Designing an antibody against a bacterial coiled coil

One arginine stands out on our target, a conserved coiled coil protein from Pseudomonadota: both chains of the starting antibody Fv touch it. Every structure and binding verdict here comes from modelling, not measurement.

The target: MDRNAYVDKLKAQIEEWNAEIDKMQAQAHKAQAEARIKYETQLKEMRDQRDQAEEKMREARQASENAWQDMSTSMTAAWDNISDGFRNAMKRFQ

The starting design: VH: EVQLVESGGGLVQPGGSLRLSCAASGFTDDVYSMHWVRQAPGKGLEWVAYIKTFTGNTYYADSVKGRFTISADTSKNTAYLQMNSLRAEDTAVYYCARVDVLVSPFNLALDYWGQGTLVTVSS VL: DIQMTQSPSSLSASVGDRVTITCRASQSIYIYLAWYQQKPGKAPKLLIYSASSLQSGVPSRFSGSRSGTDFTLTISSLQPEDFATYYCQQDYDNANITFGQGTKVEIK

A model of the two together, with the target as the first chain:
């Protein structure tokens, strides 16, 4: 798999996650105190997963072609776990 | 050229067992999930189970929990569905499907499908 | 369970028509929605993933969109090979994947 194409998919996904985080932040600001605490907890979980995805994207962008060949399996498995984590954080918002 | 081929379908009486196989060829990725999706005659699609082959984690639809077991032997590029305590409502074409995480890193959209194998559960 | 309700159940259309199929989720599923095409006697084929991303090799006349929990598959100019049954699928709940009941597109 071309590393640059995969990094572009990651970038696009992170941008979508950022948009969803922004919408939830706005909802949290409008909420009453007890509901706000729930939103902020869920937002923290979503941001933590988004930050891990950004770290993995940076690592992939900086890798040489040889390094990418060696790391792509473990990087792909890590991204699958991060994606599940973001989805699980979103599910708690419901 | 990538390919998934199901086998092991057939006629079985209620309470019986069958083991389905899904043989994969031509795939080069080693981080993937394997799925079973069934379709009763004239009906829509129903997801049955999947396994993440790189962790061994398994997931099942409520309708089959406790009766069906999904497994994979990555050295043989083959996934299996062990179906026990079969019922008439399990009658369907069973498709295997595969998701390569490198190709679809953020979803479980089913990229690759086999041709299906028919399971008929009848007295 | 997250229920996916498709509408219409079936429709008749002519070659060249614009066709719109809707899928509604029983709760928020964000963008975790895929569209499939299935022809009689064949396995389904993935058209759209992540609500609006076109699968490689799929003609550009297919598009997907999202408004809240309503998802739309559009075929901009129906071709003879597009007569098929279409299914939506959510994977937001990755422990319990569900499909819509299907929409059959028939020749008028």
């Amino acid at each position: 798999m071309d590393r640059n194409a995969y990094v572009d998919k990651l970038k696009a996904q992170i941008e979508e996650w950022n948009a969803e985080i922004d919408k939830m932040q706005a909802q949290a600001h409008k909420a009453q105190a007890e509901a706000r605490i729930k939103y902020e907890t869920q937002l923290k979980e979503m941001r933590d997963q988004r930050d891990q995805a950004e770290e993995k994207m940076r690592e992939a962008r900086q890798a040489s072609e040889n390094a990418w060949q060696d790391m792509s399996t473990s990087m792909t498995a890590a991204w699958d776990n991060i994606s599940d984590g973001f989805r699980n954080a979103m599910k708690r918002f419901q | 050229e990538v390919q998934l081929v199901e086998s092991g379908g057939g006629l079985v009486q209620p309470g019986g067992s069958l083991r389905l196989s899904c043989a994969a060829s031509g795939f080069t990725d080693d981080v993937y999930s394997m799925h079973w999706v069934r379709q009763a005659p004239g009906k829509g699609l129903e997801w049955v189970a999947y396994i993440k082959t790189f962790t061994g984690n398994t997931y099942y639809a409520d309708s089959v929990k406790g009766r069906f077991t999904i497994s994979a032997d990555t050295s043989k590029n083959t996934a299996y569905l062990q179906m026990n305590s079969l019922r008439a409502e399990d009658t369907a074409v069973y498709y295997c499907a595969r998701v390569d995480v490198l190709v679809s890193p953020f979803n479980l959209a089913l990229d690759y499908w086999g041709q299906g194998t028919l399971v008929t559960v009848s007295s | 369970d997250i229920q996916m309700t498709q509408s219409p159940s079936s429709l008749s259309a002519s070659v060249g028509d614009r066709v719109t199929i809707t899928c509604r989720a029983s709760q928020s599923i964000y963008i975790y929605l895929a569209w499939y095409q299935q022809k009689p006697g064949k396995a389904p084929k993935l058209l759209i993933y992540s609500a609006s991303s076109l699968q490689s090799g799929v003609p550009s006349r297919f598009s997907g969109s999202r408004s809240g929990t309503d998802f739309t598959l559009t075929i901009s100019s129906l071709q003879p090979e597009d007569f098929a049954t279409y299914y939506c699928q959510q994977d937001y709940d990755n422990a319990n994947i569900t499909f819509g009941q299907g929409t059959k597109v028939e020749i008028k």

That arginine is Arg87, on a largely helical site that also offers acidic Asp80 and Asp84. Binder residues carry VH or VL, numbered sequentially along each chain; all others are the target's. Each candidate is compared with the baseline, the best design so far.

Should we consider VH Phe106→Tyr/VL Ser28→Leu/VL Asp91→Glu a downgrade from the starting design? Prediction: yes, a large one. VH Phe106, in CDR-H3, originally packs against Leu10 and Gln13, VL Ser28 hydrogen-bonds to Gln94, and VL Asp91 grazes Arg87. The candidate has no reliable docking position, so we cannot assign blame.

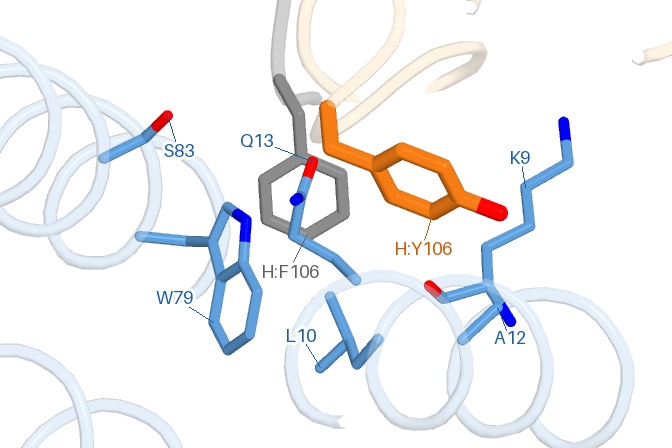
VH Phe106→Tyr near Leu10, Gln13 and Trp79, with the old side chain gray, the new one orange and target residues blue. Here and below, any dashes link polar atoms that lie close in one sampled model; the text counts only contacts that most of the models share.

Does the antibody bind worse after VH Asp30→Glu/VH Leu102→Val? Prediction: no, about the same. In CDR-H1, VH Glu30 keeps the hydrogen bond to Thr73. The shorter VH Val102 holds Met1 but loses Tyr6 and Thr76, suggesting some slack there. The baseline stays.

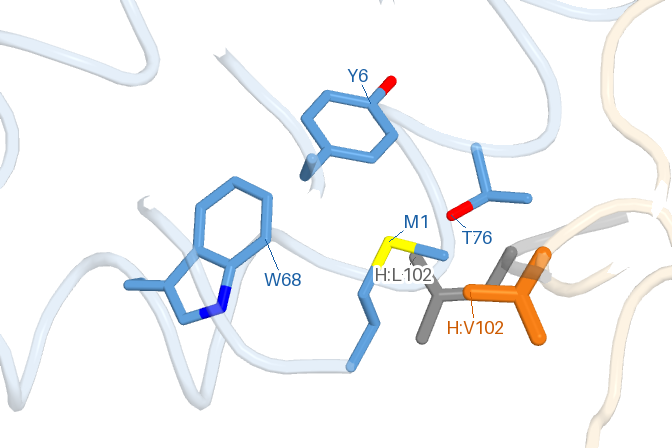
VH Leu102→Val beside Met1, Tyr6 and Thr76.

Does VH Phe54→Trp/VH Phe106→Leu/VL Asn94→Ser improve binding? Prediction: no, it declines sharply. In the baseline, VH Phe54 of CDR-H2 lies against Ala77 and Asp80, while VL Asn94 hydrogen-bonds to Asp84. Resizing these side chains and VH Phe106 may spoil the fit, but no trustworthy complex emerges to show how.

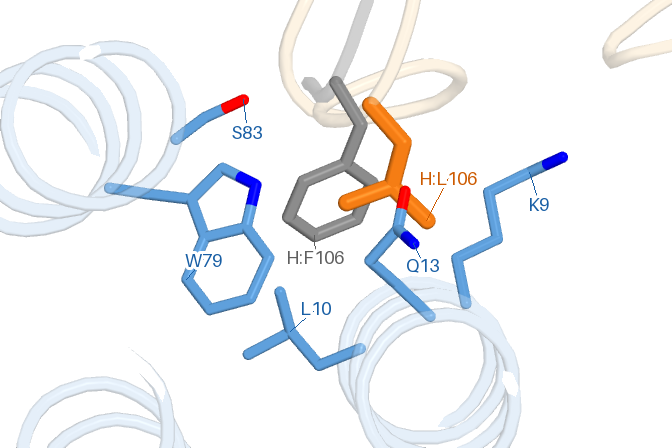
VH Phe106→Leu near Leu10, Gln13 and Trp79.

Is binding preserved, improved or reduced following VL Ser28→Lys/VL Tyr30→Asp? Prediction: greatly reduced. VL Tyr30, in CDR-L1, covers Glu16, Glu20 and Met90 and hydrogen-bonds to the Glu16 backbone. Aspartate would bring negative charge toward those glutamates. Repulsion is plausible, though the placement is uncertain and VL Ser28 changes too.

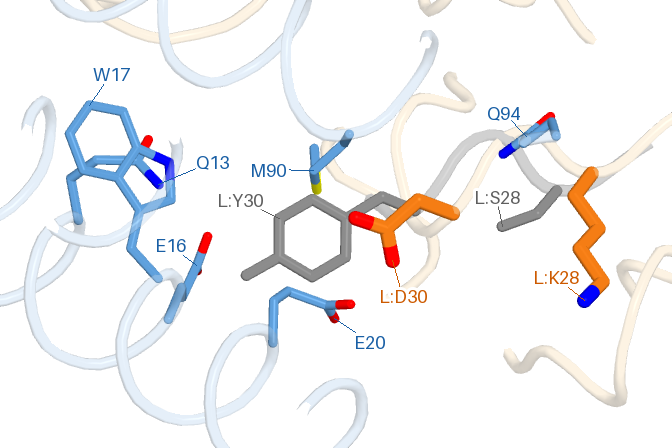
VL Tyr30→Asp and VL Ser28→Lys with Glu16, Glu20, Met90 and Gln94.

In what direction, if any, does VH Phe54→Leu/VL Tyr92→Arg move binding? Prediction: far downward. VL Tyr92, in CDR-L3, rests on Met90, Lys91 and Gln94 and hydrogen-bonds to the target backbone. Arginine might suit this spot beside Lys91 poorly, but VH Phe54 also loses its ring, and the model cannot settle on an arrangement.

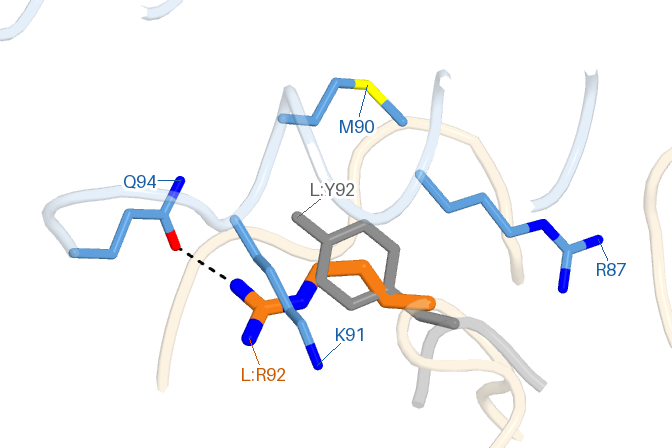
VL Tyr92→Arg beside Met90, Lys91 and Gln94.

Is the effect of VH Leu102→Gln/VH Pro105→Leu/VH Phe106→Val on affinity positive, negative or null? Prediction: strongly negative. These CDR-H3 residues originally contact the target's first helix, with VH Pro105 against Lys9. Proline restrains a backbone, so replacing it may loosen the loop; lacking a dependable structure, that remains conjecture.

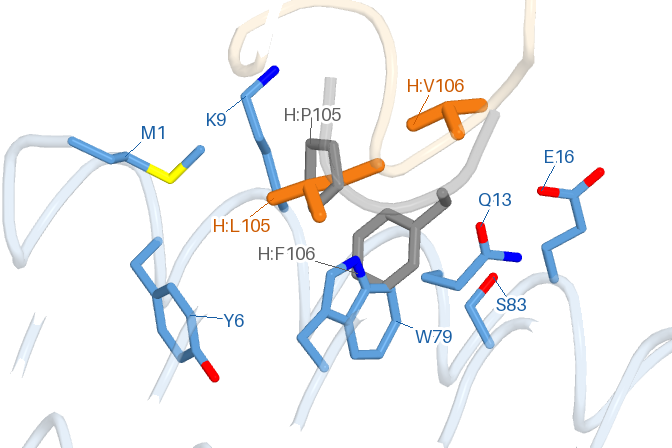
VH Phe106→Val and VH Pro105→Leu near Lys9, Gln13 and Trp79.

Is VH Val101→Met/VH Phe106→Tyr a step down? Prediction: yes, a steep one. VH Val101 sits against Thr76 and Asp80 in the baseline, and the candidate finds no convincing fit. Tyrosine at VH 106 has now accompanied two large losses, so its hydroxyl may be unwelcome, though it is never tested alone.

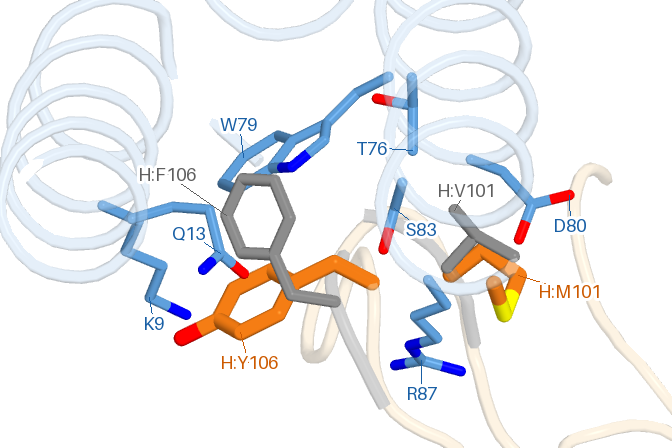
VH Phe106→Tyr and VH Val101→Met near Gln13, Thr76, Trp79 and Asp80.

Is this a weaker binder after VH Asp30→Glu/VH Ser33→His/VL Gln27→Asn? Prediction: no, it binds better. VH Ser33 has no steady contact, whereas the longer histidine reaches Asp80 with a hydrogen bond. VH Glu30 still bonds to Thr73, and VL Asn27 gives up the bond to Gln94. The histidine is a likely contributor, although not isolated. All three mutations enter the baseline.

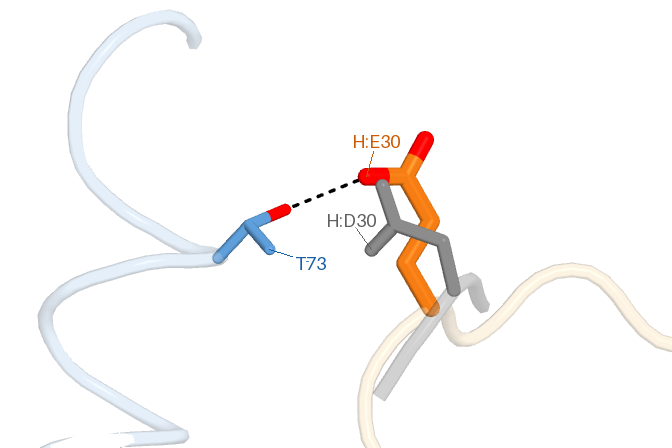
VH Asp30→Glu beside Thr73.

Against this new baseline, does VH Leu102→Arg/VH Leu108→Phe strengthen binding? Prediction: yes, it improves. VH Arg102 keeps Met1 and Tyr6 but releases Lys9 and Trp79, while VH Phe108 packs against Arg87, which leucine only brushed. Backbone hydrogen bonds appear from VH Val103 to Lys9 and VL Asp91 to Arg87, suggesting better-seated loops. Both mutations carry forward.

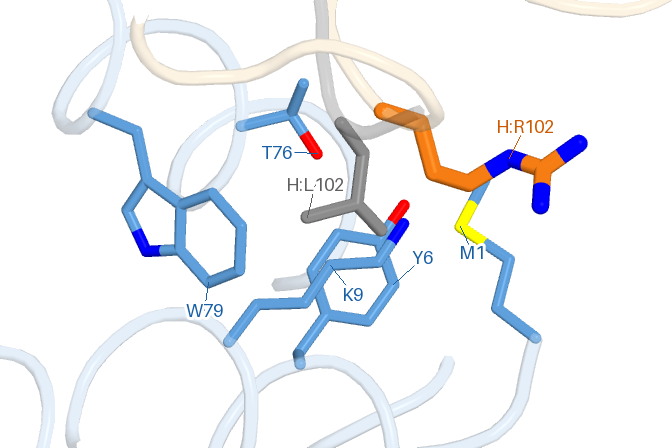
VH Leu102→Arg among Met1, Tyr6, Lys9 and Trp79.

Does binding hold, rise or fall with VH Pro105→Ser/VL Tyr30→Phe/VL Tyr32→Asp? Prediction: it falls a long way. The mutations remove the proline resting on Lys9 and Trp79, the hydroxyl available to the Glu16 backbone, and the VL Tyr32 ring against Arg87. Aspartate could in principle pair with that arginine, but no credible binding mode results.

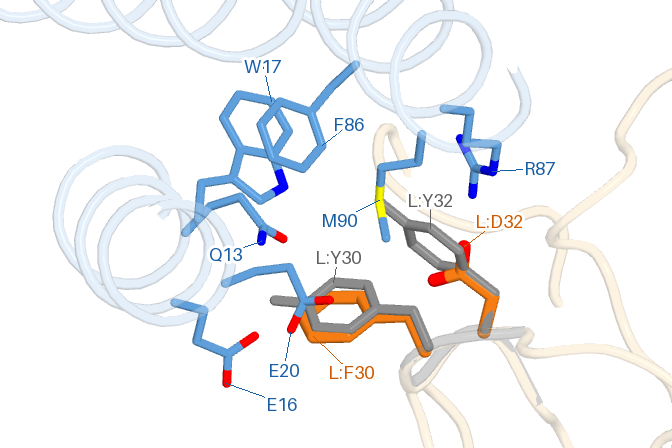
VL Tyr30→Phe and VL Tyr32→Asp, laid onto the earlier design's pose, near Glu16, Glu20 and Arg87.

Which way does VH Val101→Lys/VH Phe106→Gln/VL Tyr30→Val shift binding? Prediction: it stays about level. VH Gln106 gives up the ring's broad packing on Leu10, Gln13, Trp17, Trp79 and Ser83. VL Val30 keeps Glu20 and Met90 but loses the Glu16 bond. Meanwhile VH Lys101 forms a salt bridge with Asp80, which may compensate. Neither aromatic ring is indispensable in this combination, but the baseline stands.

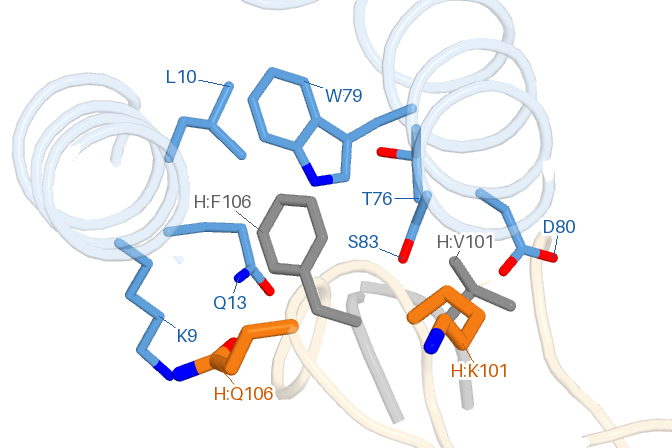
VH Phe106→Gln and VH Val101→Lys near Gln13, Trp79 and Asp80.

What effect does VH Lys52→Arg/VL Asn27→Gln/VL Asp93→Asn have on affinity? Prediction: a heavily negative one. In the baseline, VH Lys52 forms salt bridges with Asp80 and Asp84, VL Asp93 pairs with Lys91, and VL Asn27 has no lasting contact. Enlarging one charged group and neutralizing another may upset this pairing, though the docking is too uncertain to tell.

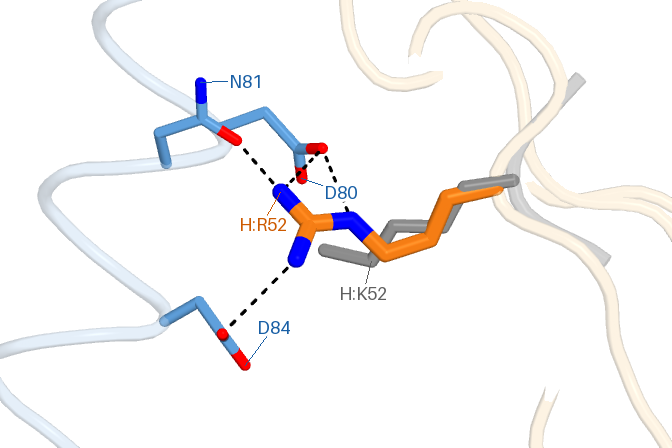
VH Lys52→Arg beside Asp80, Asn81 and Asp84.

Should VH Asn107→Ser/VH Phe108→Leu count as a downgrade? Prediction: no, an upgrade. Serine skims Arg87 as asparagine did, and the restored leucine packs against it, so the ring seems unnecessary. VL Asn94 gains a hydrogen bond to Lys91, while the bond from VH Val103 to Lys9 disappears. These contacts do not clearly explain the gain. This becomes the baseline.

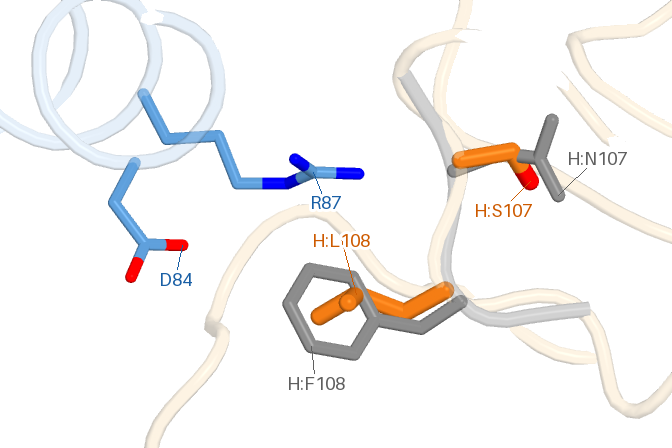
VH Phe108→Leu and VH Asn107→Ser near Asp84 and Arg87.

Does the antibody bind less well with VH Lys52→Arg/VH Leu108→Tyr? Prediction: yes, much less well. VH Arg52 keeps the salt bridges and adds a hydrogen bond to Asn81, and VH Tyr108 trades packing on Arg87 for a bond to Asp80. Yet VH Phe106 loses Leu10 and Ser83, and VH Arg102 loses a backbone bond to Lys9. Perhaps added bulk around Asp80 displaces CDR-H3.

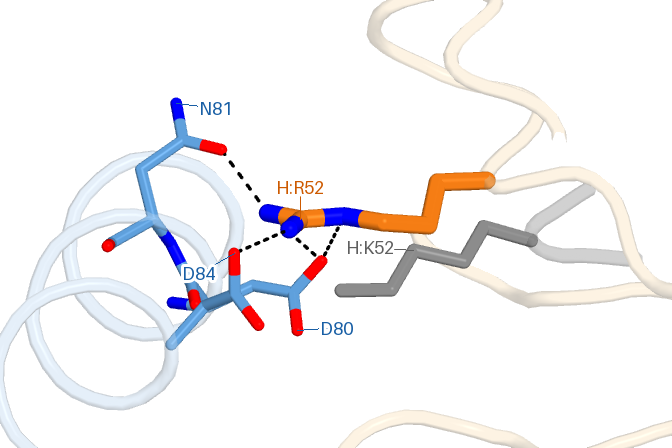
VH Lys52→Arg with Asp80, Asn81 and Asp84.

Has binding improved with VH Arg102→Leu/VL Tyr92→Arg? Prediction: no, it has declined. VH Leu102 exchanges Met1 and the Lys9 bond for packing on Tyr6 and Thr76. VL Arg92 touches only Lys91, losing the tyrosine's hydrogen bonds and its contact with Met90 and Gln94. This fits the earlier loss involving the same arginine, though neither candidate isolates it.

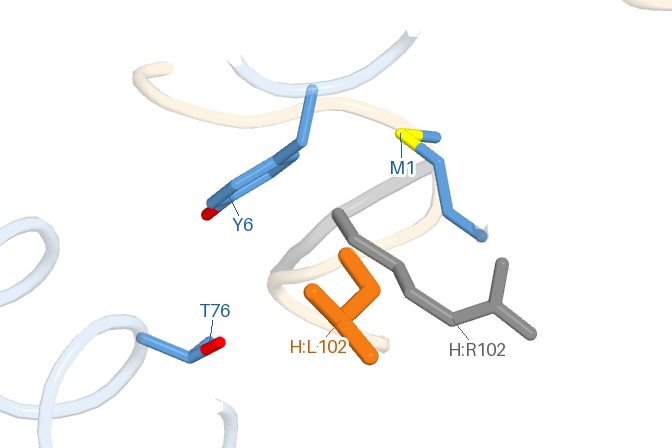
VH Arg102→Leu beside Met1, Tyr6 and Thr76.

The best design therefore carries VH Asp30→Glu/VH Ser33→His/VH Leu102→Arg/VH Asn107→Ser/VL Gln27→Asn. It is predicted to bind far better than the start, with a confidently modelled interface.

Its sequence: VH: EVQLVESGGGLVQPGGSLRLSCAASGFTDEVYHMHWVRQAPGKGLEWVAYIKTFTGNTYYADSVKGRFTISADTSKNTAYLQMNSLRAEDTAVYYCARVDVRVSPFSLALDYWGQGTLVTVSS VL: DIQMTQSPSSLSASVGDRVTITCRASNSIYIYLAWYQQKPGKAPKLLIYSASSLQSGVPSRFSGSRSGTDFTLTISSLQPEDFATYYCQQDYDNANITFGQGTKVEIK

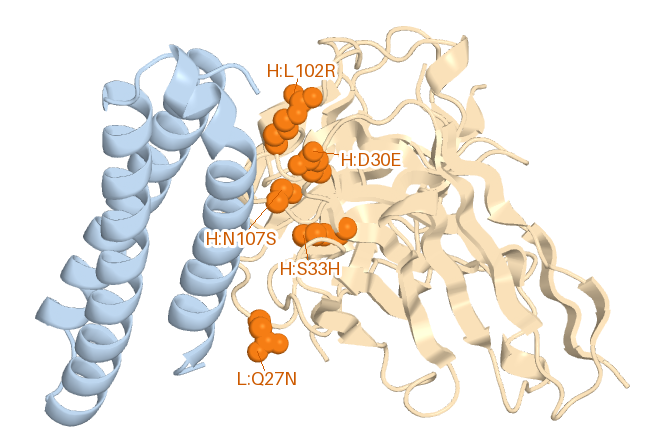
The final complex, with the target pale blue, the binder pale orange and side chains that differ from the start as orange spheres.

So what does this target want? The predictions favor positive or hydrogen-bonding partners for Asp80 and Asp84, supplied by VH Lys52, VH His33 and VL Asn94, and acidic partners for Arg87 and Lys91, supplied by VL Asp91 and VL Asp93. They favor packing from VH Phe54 on Ala77, VL Tyr32 and VH Leu108 on Arg87, and VL Tyr92 on Met90 and Lys91. VH Pro105 and VH Phe106 cover Trp79 and the first helix, with VH Arg102 at Met1 and VL Tyr30 on Glu20 and Met90. Of these, VH Phe106 and VL Tyr30 are replaced without loss only alongside VH Lys101.

With the caution that mutations always come in groups, the predictions argue against arginine at VH 52 or VL 92, tyrosine at VH 106 or VH 108, aspartate at VL 30 or VL 32, and replacing VH Phe54 or VH Pro105.